# Designing a minibinder for ATP synthase subunit delta

Target, ATP synthase subunit delta: MAQAITLARPYARAAFELAQASGALAAWSQALAFAAVVAKDPRVAGLGNDPRVLTSQLVALHLPQGMGSDTPFAKFLGELAEHRRMALLPEVADLFETYKRESESQLLVKVTSAMALDAAQAEQLKTSLKRRFKREIELETQVDASLLGGVVIDTGSEVIDGSVRGRLARLSSALTA

Starting binder: MRESGGERERNRERAIRLRILIPILEFLIREIRNSGSDDDLENVFIPLYESQIRVAEEELRRL

A model of the two together, with the target as the first chain:
């Protein structure tokens, strides 16, 4: 039995390439998010395997309101429906977001703080990181009380240690040198 | 007996940790300001440390 992510990957790559080529990444992102929610409904999942249900009916069920059946997204859904793979839509959507994030040059920055950051602090940090790395920043924040105090910033390629422990250790080394 | 003796012990240890932490954070703020650094990221640490001092002070009042 193949894993759902393995089967979803070629569809997500195709969706991403189509969306990118047409400059419609945001529109496809929203449409895929909607379709994924619909696909998770158990009543809809049952319909996806029913041989009496037309491909056009499956597509219509997963289309966001206001999107026509002649759009590229509707045709993409048609391809999934023809192979009875609408259940892959949640995995397709997750993979699409990964590709979209990478293509927008977003840098995922993990911030570990001794205490919770409020929204203003997170935005201030994001602005400083954006200026320093010249990329859009996505913050993933978490709290680790074992840090004593301060924050640690991990960009994937660089760790910037603003924790109490780290800064005191650097100061201690400078004094004994 | 002491139904919450474990909780009181943890609160005492937390209070001691916070009383030590606050002057350390104040010292680090002063060190950054005295260094004269123009590094935007270093200057972002100052308001973060200040926020953690305020949270620690508020928590001490509750303990």
């Amino acid at each position: 039995m193949a894993q759902a992510i393995t089967l979803a990957r070629p569809y997500a790559r195709a969706a991403f390439e189509l969306a990118q080529a047409s400059g419609a990444l945001a529109a496809w992102s929203q449409a895929l998010a909607f379709a994924a929610v619909v696909a998770k409904d158990p009543r809809v999942a049952g319909l996806g395997n029913d041989p009496r249900v037309l491909t056009s009916q499956l597509v219509a069920l997963h289309l966001p309101q206001g999107m026509g059946s002649d759009t590229p997204f509707a045709k993409f859904l048609g391809e999934l429906a023809e192979h009875r793979r609408m259940a892959l839509l949640p995995e397709v959507a997750d993979l699409f977001e990964t590709y979209k994030r990478e293509s927008e040059s977003q840098l995922l920055v993990k911030v570990t703080s001794a205490m919770a950051l409020d929204a203003a602090q997170a935005e201030q940090l994001k602005t400083s990181l954006k200026r320093r790395f010249k990329r859009e920043i996505e913050l993933e924040t978490q709290v680790d009380a074992s840090l004593l105090g301060g924050v640690v910033i991990d960009t994937g390629s660089e760790v910037i240690d603003g924790s109490v422990r780290g800064r005191l250790a650097r100061l201690s080394s400078a004094l004994t040198a | 007996m002491r139904e919450s003796g474990g909780e009181r012990e943890r609160n005492r240890e937390r209070a001691i940790r916070l009383r030590i932490l606050i002057p350390i954070l104040e010292f680090l703020i002063r060190e950054i300001r005295n260094s004269g650094s123009d590094d935007d990221l270093e200057n972002v640490f100052i308001p973060l440390y200040e926020s953690q001092i305020r949270v620690a002070e508020e928590e001490l009042r509750r303990l």

Every structure and binding effect described here is a computational prediction, not a measurement.

## Round 1

Does changing binder leucine 48 to tyrosine and glutamine 52 to valine reduce predicted affinity?

Result: Yes, affinity seems to decrease. On the binder's second helix, Leu48 touched target Val151, while Gln52 hydrogen-bonded to target Ser113 and the Gly150 backbone. Valine's side chain cannot form those bonds, but the variant has no reliable placement to confirm a cause.

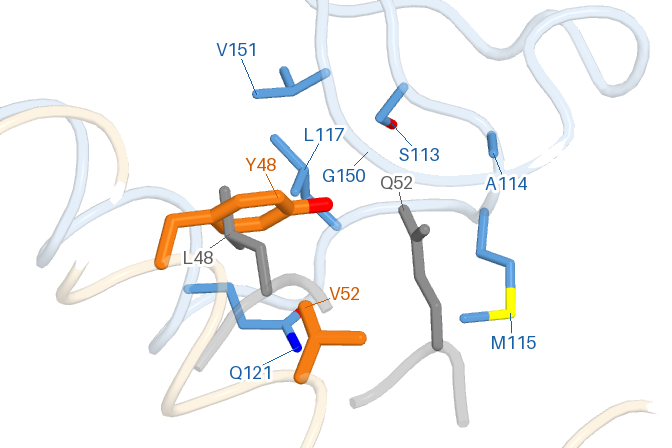
Leucine 48 to tyrosine and glutamine 52 to valine near target Ser113, Gly150 and Val151, with old side chains gray, new ones orange and target residues blue. In every panel, a dashed line is a polar contact in that particular model; the text counts only contacts that most of the models share.

## Round 2

Would arginine 17 to methionine and glutamine 52 to leucine help or hurt the modelled interaction?

Result: Hurt. Binder Arg17, on the first helix, had no stable contact to lose. The complex is uncertain, but another nonpolar replacement suggests that position 52 needs hydrogen bonding.

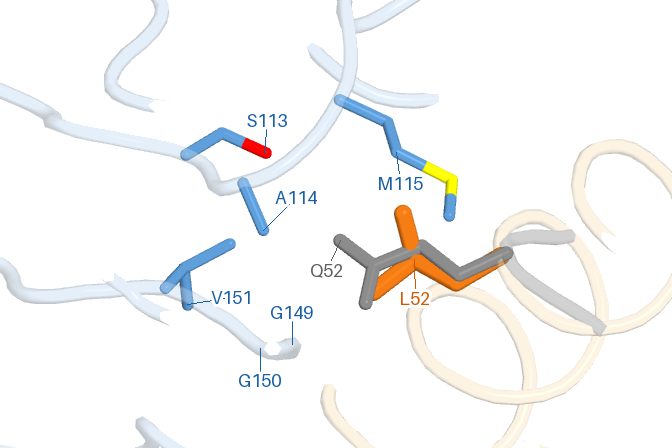
Glutamine 52 to leucine, overlaid on the incumbent's pose near target Ser113, Met115 and Gly150.

## Round 3

Good or bad for predicted binding: arginine 17 to aspartate and valine 44 to tyrosine?

Result: Good, and this becomes the incumbent. Binder Val44 only grazed target Leu125 and Ser128. Tyr44 lies against the target's helical Gln124 and Leu125 and hydrogen-bonds to its Gln121 backbone. That reach probably outweighs binder Gln52 losing target Ser113, though Asp17, without steady contacts, could contribute indirectly.

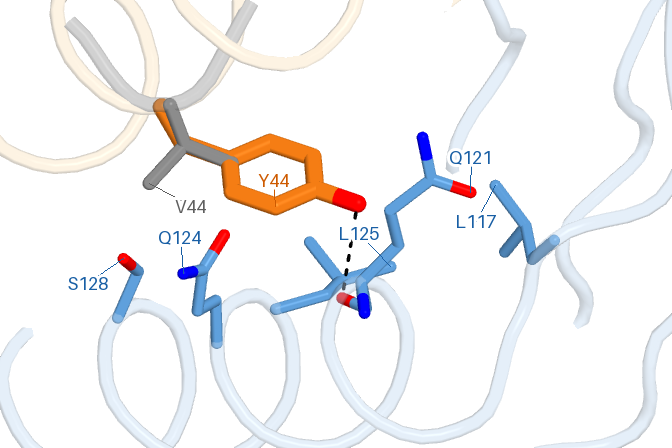
Valine 44 to tyrosine beside target Gln121, Gln124 and Leu125.

## Round 4

Do phenylalanine 45 to proline and tyrosine 49 to methionine leave predicted binding intact?

Result: No, they impair it. Binder Pro45 loses phenylalanine's contacts with target strand residues Ile153 and Ile160, and proline tends to distort helices. Met49 lacks Tyr49's hydrogen bonds to target Arg167 and the Gly162 backbone. Either loss could matter.

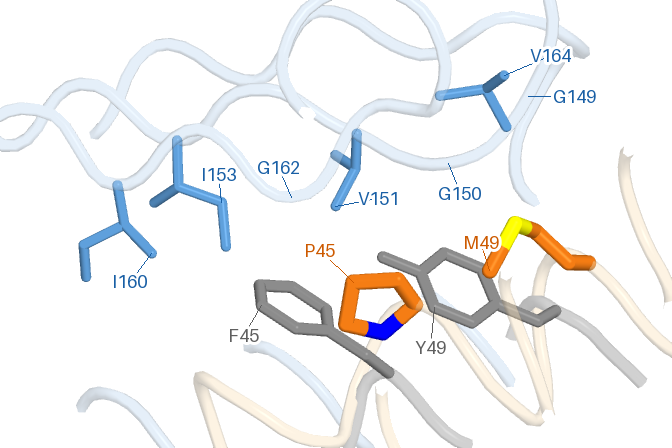
Phenylalanine 45 to proline and tyrosine 49 to methionine near target Val151, Ile153, Ile160 and Gly162.

## Round 5

Do isoleucine 24 to tyrosine and leucine 48 to serine lower predicted affinity?

Result: Yes, it seems to fall sharply, and no dependable complex emerges. Binder Ile24 rested on target Val164 and Leu168, where tyrosine may be too bulky. Serine offers little nonpolar surface for target Val151.

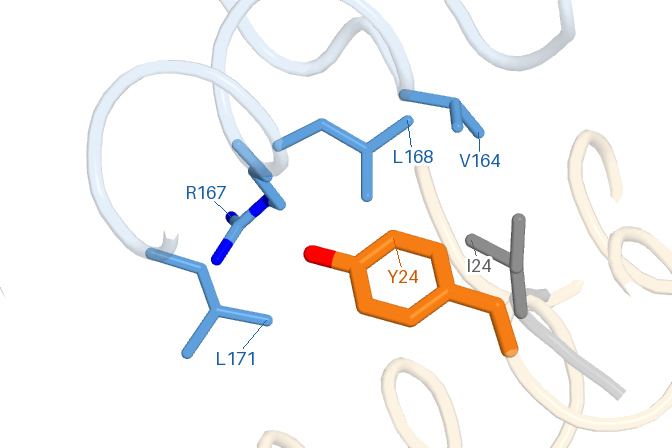
Isoleucine 24 to tyrosine near target Val164 and Leu168.

## Round 6

Would tyrosine 44 to phenylalanine and leucine 48 to phenylalanine help or hurt the computed interaction?

Result: Hurt. Contacts spread, with binder Phe44 reaching target Val151 and Phe48 reaching target Leu117. But without a hydroxyl, position 44 loses its bond to the target's Gln121 backbone, which may matter more than added packing.

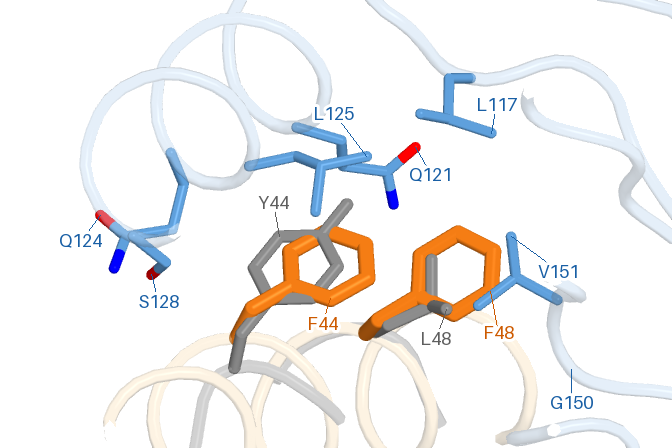
Tyrosine 44 and leucine 48, each changed to phenylalanine, near target Leu117, Gln121 and Val151.

## Round 7

Good or bad for modelled binding: leucine 28 to asparagine and leucine 48 to methionine?

Result: Very bad, with the binder's position left unresolved. Its Leu28 lay against target Val164 and Arg167, packing that a polar asparagine may struggle to preserve. The part played by flexible Met48 cannot be separated out.

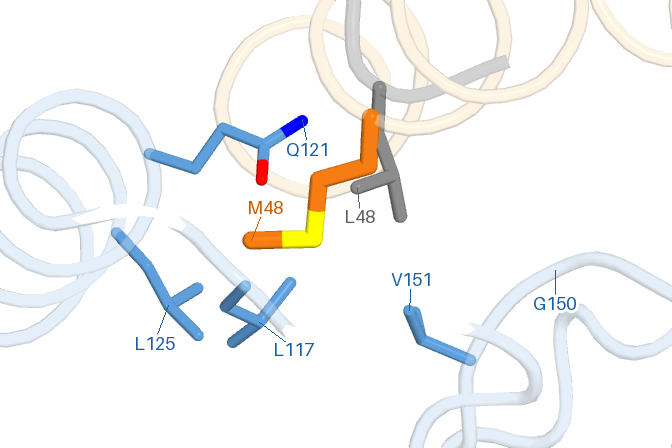
Leucine 48 to methionine near target Gly150 and Val151.

## Round 8

Is binding expected to survive aspartate 40 to glutamate and glutamine 52 to glutamate?

Result: Yes, and it improves, giving a new incumbent. Binder Glu40 trades aspartate's salt bridge with target Arg131 for packing against it, and its backbone hydrogen-bonds to target Ser128. Glu52 keeps the bond to the target's Gly150 backbone and adds contact with Gly149. Both may fit more snugly while staying polar.

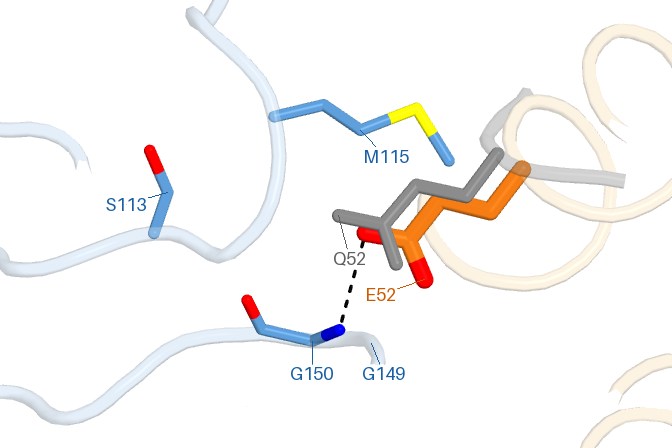
Glutamine 52 to glutamate beside target Met115, Gly149 and Gly150.

## Round 9

Do leucine 21 to tryptophan and tyrosine 44 to histidine reduce computed affinity?

Result: Yes, it appears to drop steeply. Binder Leu21 touched target Leu148 and Val164, where tryptophan may crowd, and histidine may be too short for tyrosine's bond to target Gln121. No trustworthy structure tests either idea.

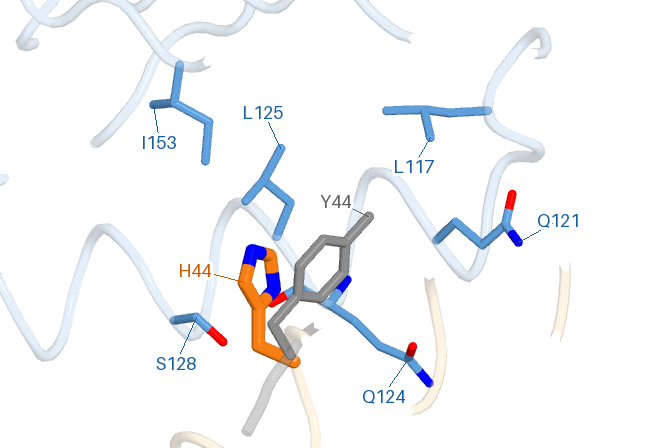
Tyrosine 44 to histidine, superimposed on the incumbent's pose near target Gln121, Gln124 and Leu125.

## Round 10

Would glutamate 42 to glutamine and tyrosine 44 to lysine help or hurt the predicted interaction?

Result: Hurt badly, leaving the binding mode uncertain. Neutral glutamine cannot preserve binder Glu42's salt bridge with target Arg167, and lysine replaces the ring against target Leu125 with a flexible, charged chain. Both plausibly contribute.

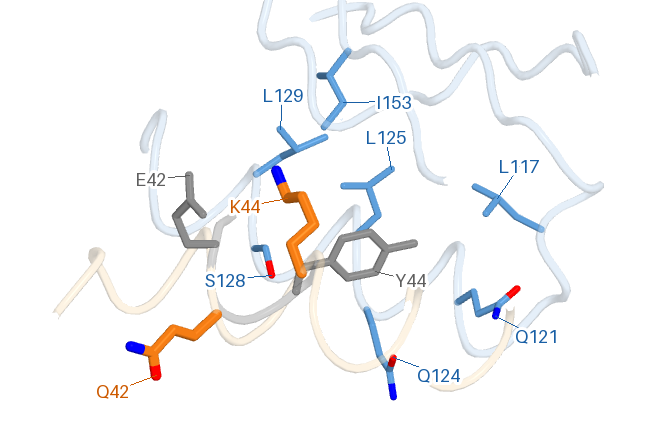
Tyrosine 44 to lysine and glutamate 42 to glutamine, overlaid on the incumbent's pose, with target Gln121, Gln124 and Leu125.

## Round 11

Good or bad for expected binding: leucine 21 to tyrosine and tyrosine 44 to alanine?

Result: Very bad. Binder Tyr21 gains a hydrogen bond to the target's Leu148 backbone but leaves Val164. Ala44 merely brushes the target helix, and losing tyrosine's packing and hydrogen bond there probably outweighs the gain.

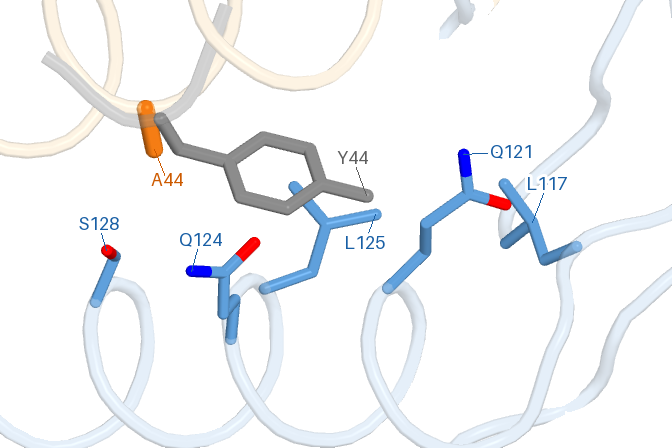
Tyrosine 44 to alanine near target Gln121, Leu125 and Ser128.

## Round 12

Do leucine 48 to glutamine and tyrosine 49 to methionine leave modelled binding intact?

Result: No, they impair it severely, and the binder cannot be placed reliably. Glutamine puts a polar group where leucine met target Gly150 and Val151, and methionine again removes the hydroxyl that bonded to target Gly162 and Arg167. Either could be responsible.

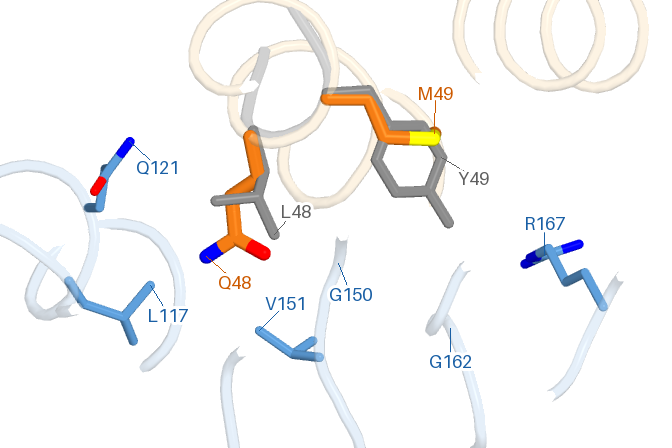
Tyrosine 49 to methionine and leucine 48 to glutamine, laid onto the incumbent's pose near target Val151, Gly162 and Arg167.

## Round 13

Do isoleucine 29 to threonine and phenylalanine 45 to methionine reduce predicted affinity?

Result: No, affinity seems to increase, and this is the new incumbent. Binder position 29 has no steady contact before or after. Met45 retains target Val151 and Gly162 but loses Ile153, as does binder Leu41. These contacts do not explain the gain, though flexible methionine may settle more easily.

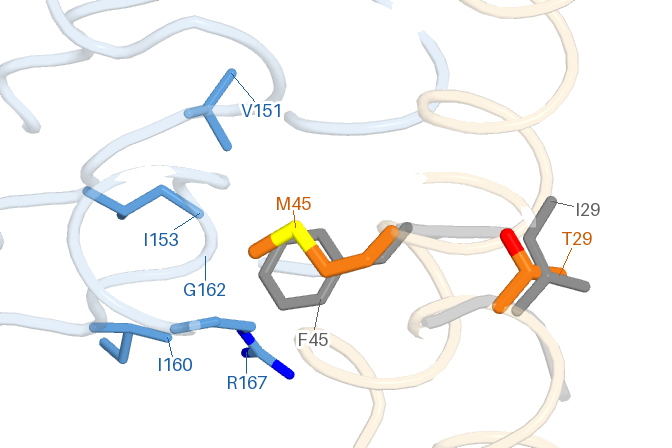
Isoleucine 29 to threonine and phenylalanine 45 to methionine, with target Val151, Ile153 and Gly162.

## Round 14

Would leucine 25 to histidine and proline 47 to glutamine help or hurt the modelled interaction?

Result: Neither, really, so the incumbent stays. Binder His25 touches target Val164 as leucine did, and Gln47 adds a hydrogen bond to target Gln124. Losses elsewhere, including binder Leu41's contact with target Ile160, may offset the gains.

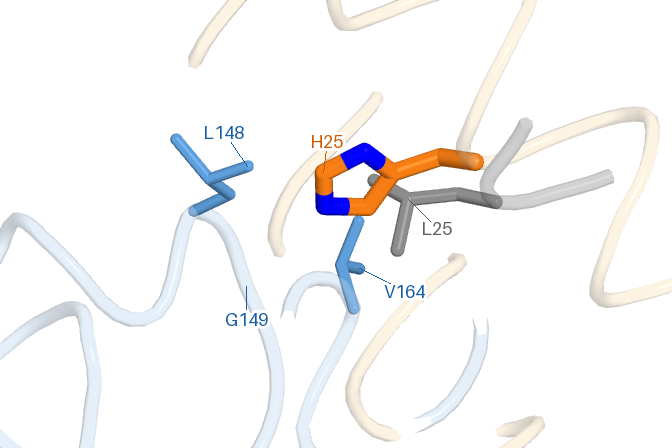
Leucine 25 to histidine near target Leu148 and Val164.

## Round 15

Good or bad for computed binding: leucine 25 to histidine and methionine 45 to phenylalanine?

Result: Bad. Binder His25 still touches target Val164. Phe45 adds target Ile153 and Arg167, but binder Glu40 and Leu41 lose their packing against target Ser128. Since His25 was tolerated alongside Gln47, the rigid ring is the likelier cause.

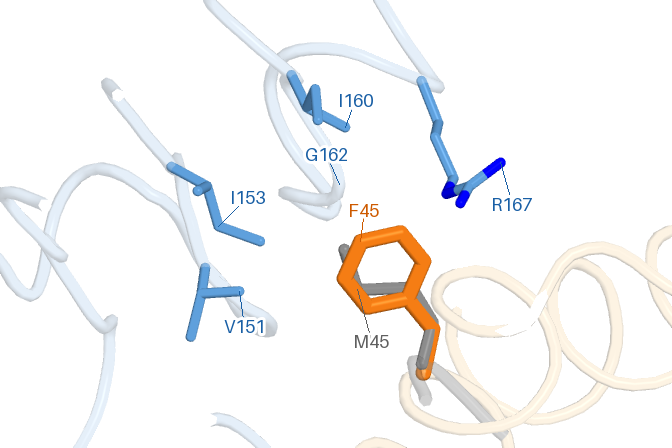
Methionine 45 to phenylalanine near target Val151, Ile153 and Arg167.

## Round 16

Do glutamate 40 to serine and serine 51 to asparagine preserve predicted binding?

Result: No, they weaken it greatly. Binder Ser40 still touches target Ser128 and Arg131 and adds hydrogen bonding to Ser128, but lacks a charge to complement nearby arginines. Asn51 loses serine's hydrogen bond to target Gln121. Both losses may contribute.

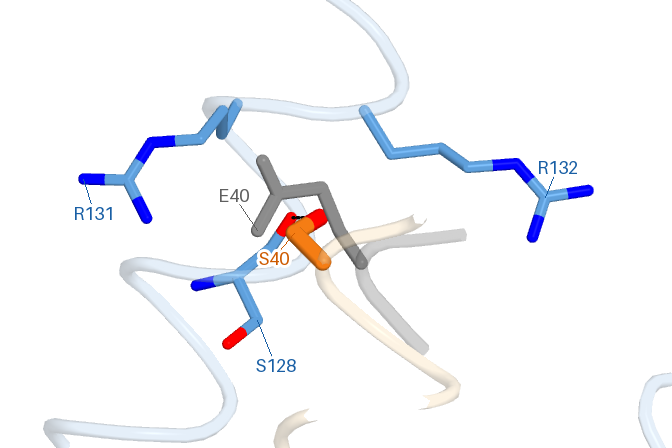
Glutamate 40 to serine beside target Ser128, Arg131 and Arg132.

## Round 17

Do threonine 29 to isoleucine and tyrosine 44 to leucine reduce expected affinity?

Result: Yes, it seems to decrease greatly. Binder Ile29 makes no steady contact. Leu44 still meets target Gln124 and Leu125 but cannot bond to the Gln121 backbone, again suggesting that packing alone is insufficient here.

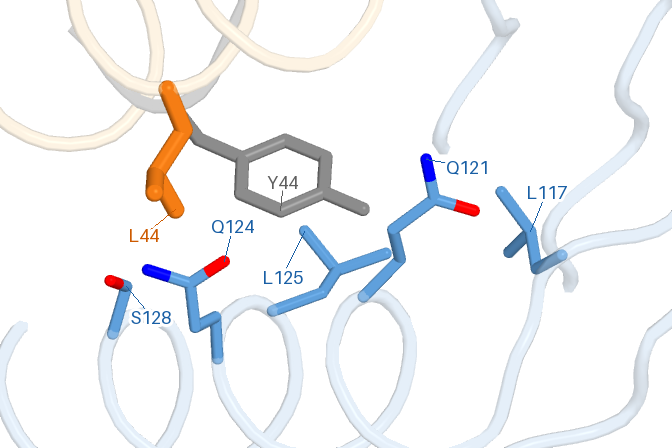
Tyrosine 44 to leucine beside target Gln121, Gln124 and Leu125.

## What the predictions favor

The best design comes from round 13 and carries Asp17, Thr29, Glu40, Tyr44, Met45 and Glu52. Its interface is confidently modelled, and it is predicted to bind far better than the starting binder.

Final binder: MRESGGERERNRERAIDLRILIPILEFLTREIRNSGSDDELENYMIPLYESEIRVAEEELRRL

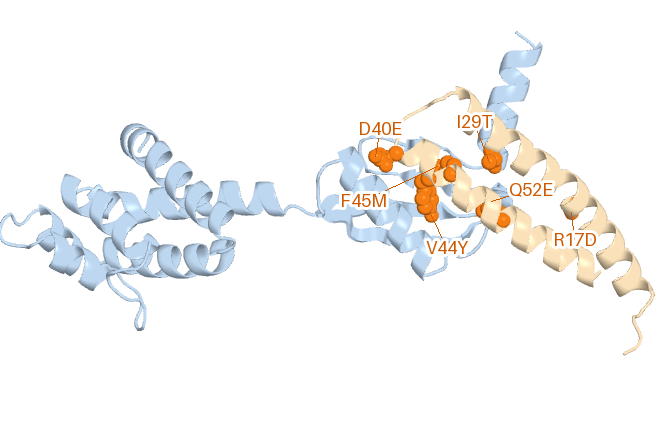
The final complex, with the target pale blue, the binder pale orange and side chains that differ from the start as orange spheres.

Substitutions came in pairs, so individual preferences are inferences. The predictions most consistently favor tyrosine at binder position 44, covering target Gln124 and Leu125 while bonding to the Gln121 backbone. They also favor hydrogen-bonding side chains at binder Tyr49, Ser51 and Glu52, which meet target Gly162 and Arg167, Gln121, and Gly150 respectively.

Medium-sized nonpolar side chains suit the rest of the core: binder Met45 and Leu48 against target Val151, and binder Leu21, Ile24 and Leu28 around target Val164 and Leu168. Acidic binder Asp39, Glu40 and Glu42 face target Arg132, Arg131 and Arg167 respectively.

The predictions discourage replacing binder Tyr44, Leu48 or Tyr49, placing large rings at 21 or 24, proline at 45 or a nonpolar residue at 52, and removing the charge at 40 or 42. Extra contacts alone do not reliably improve modelled binding.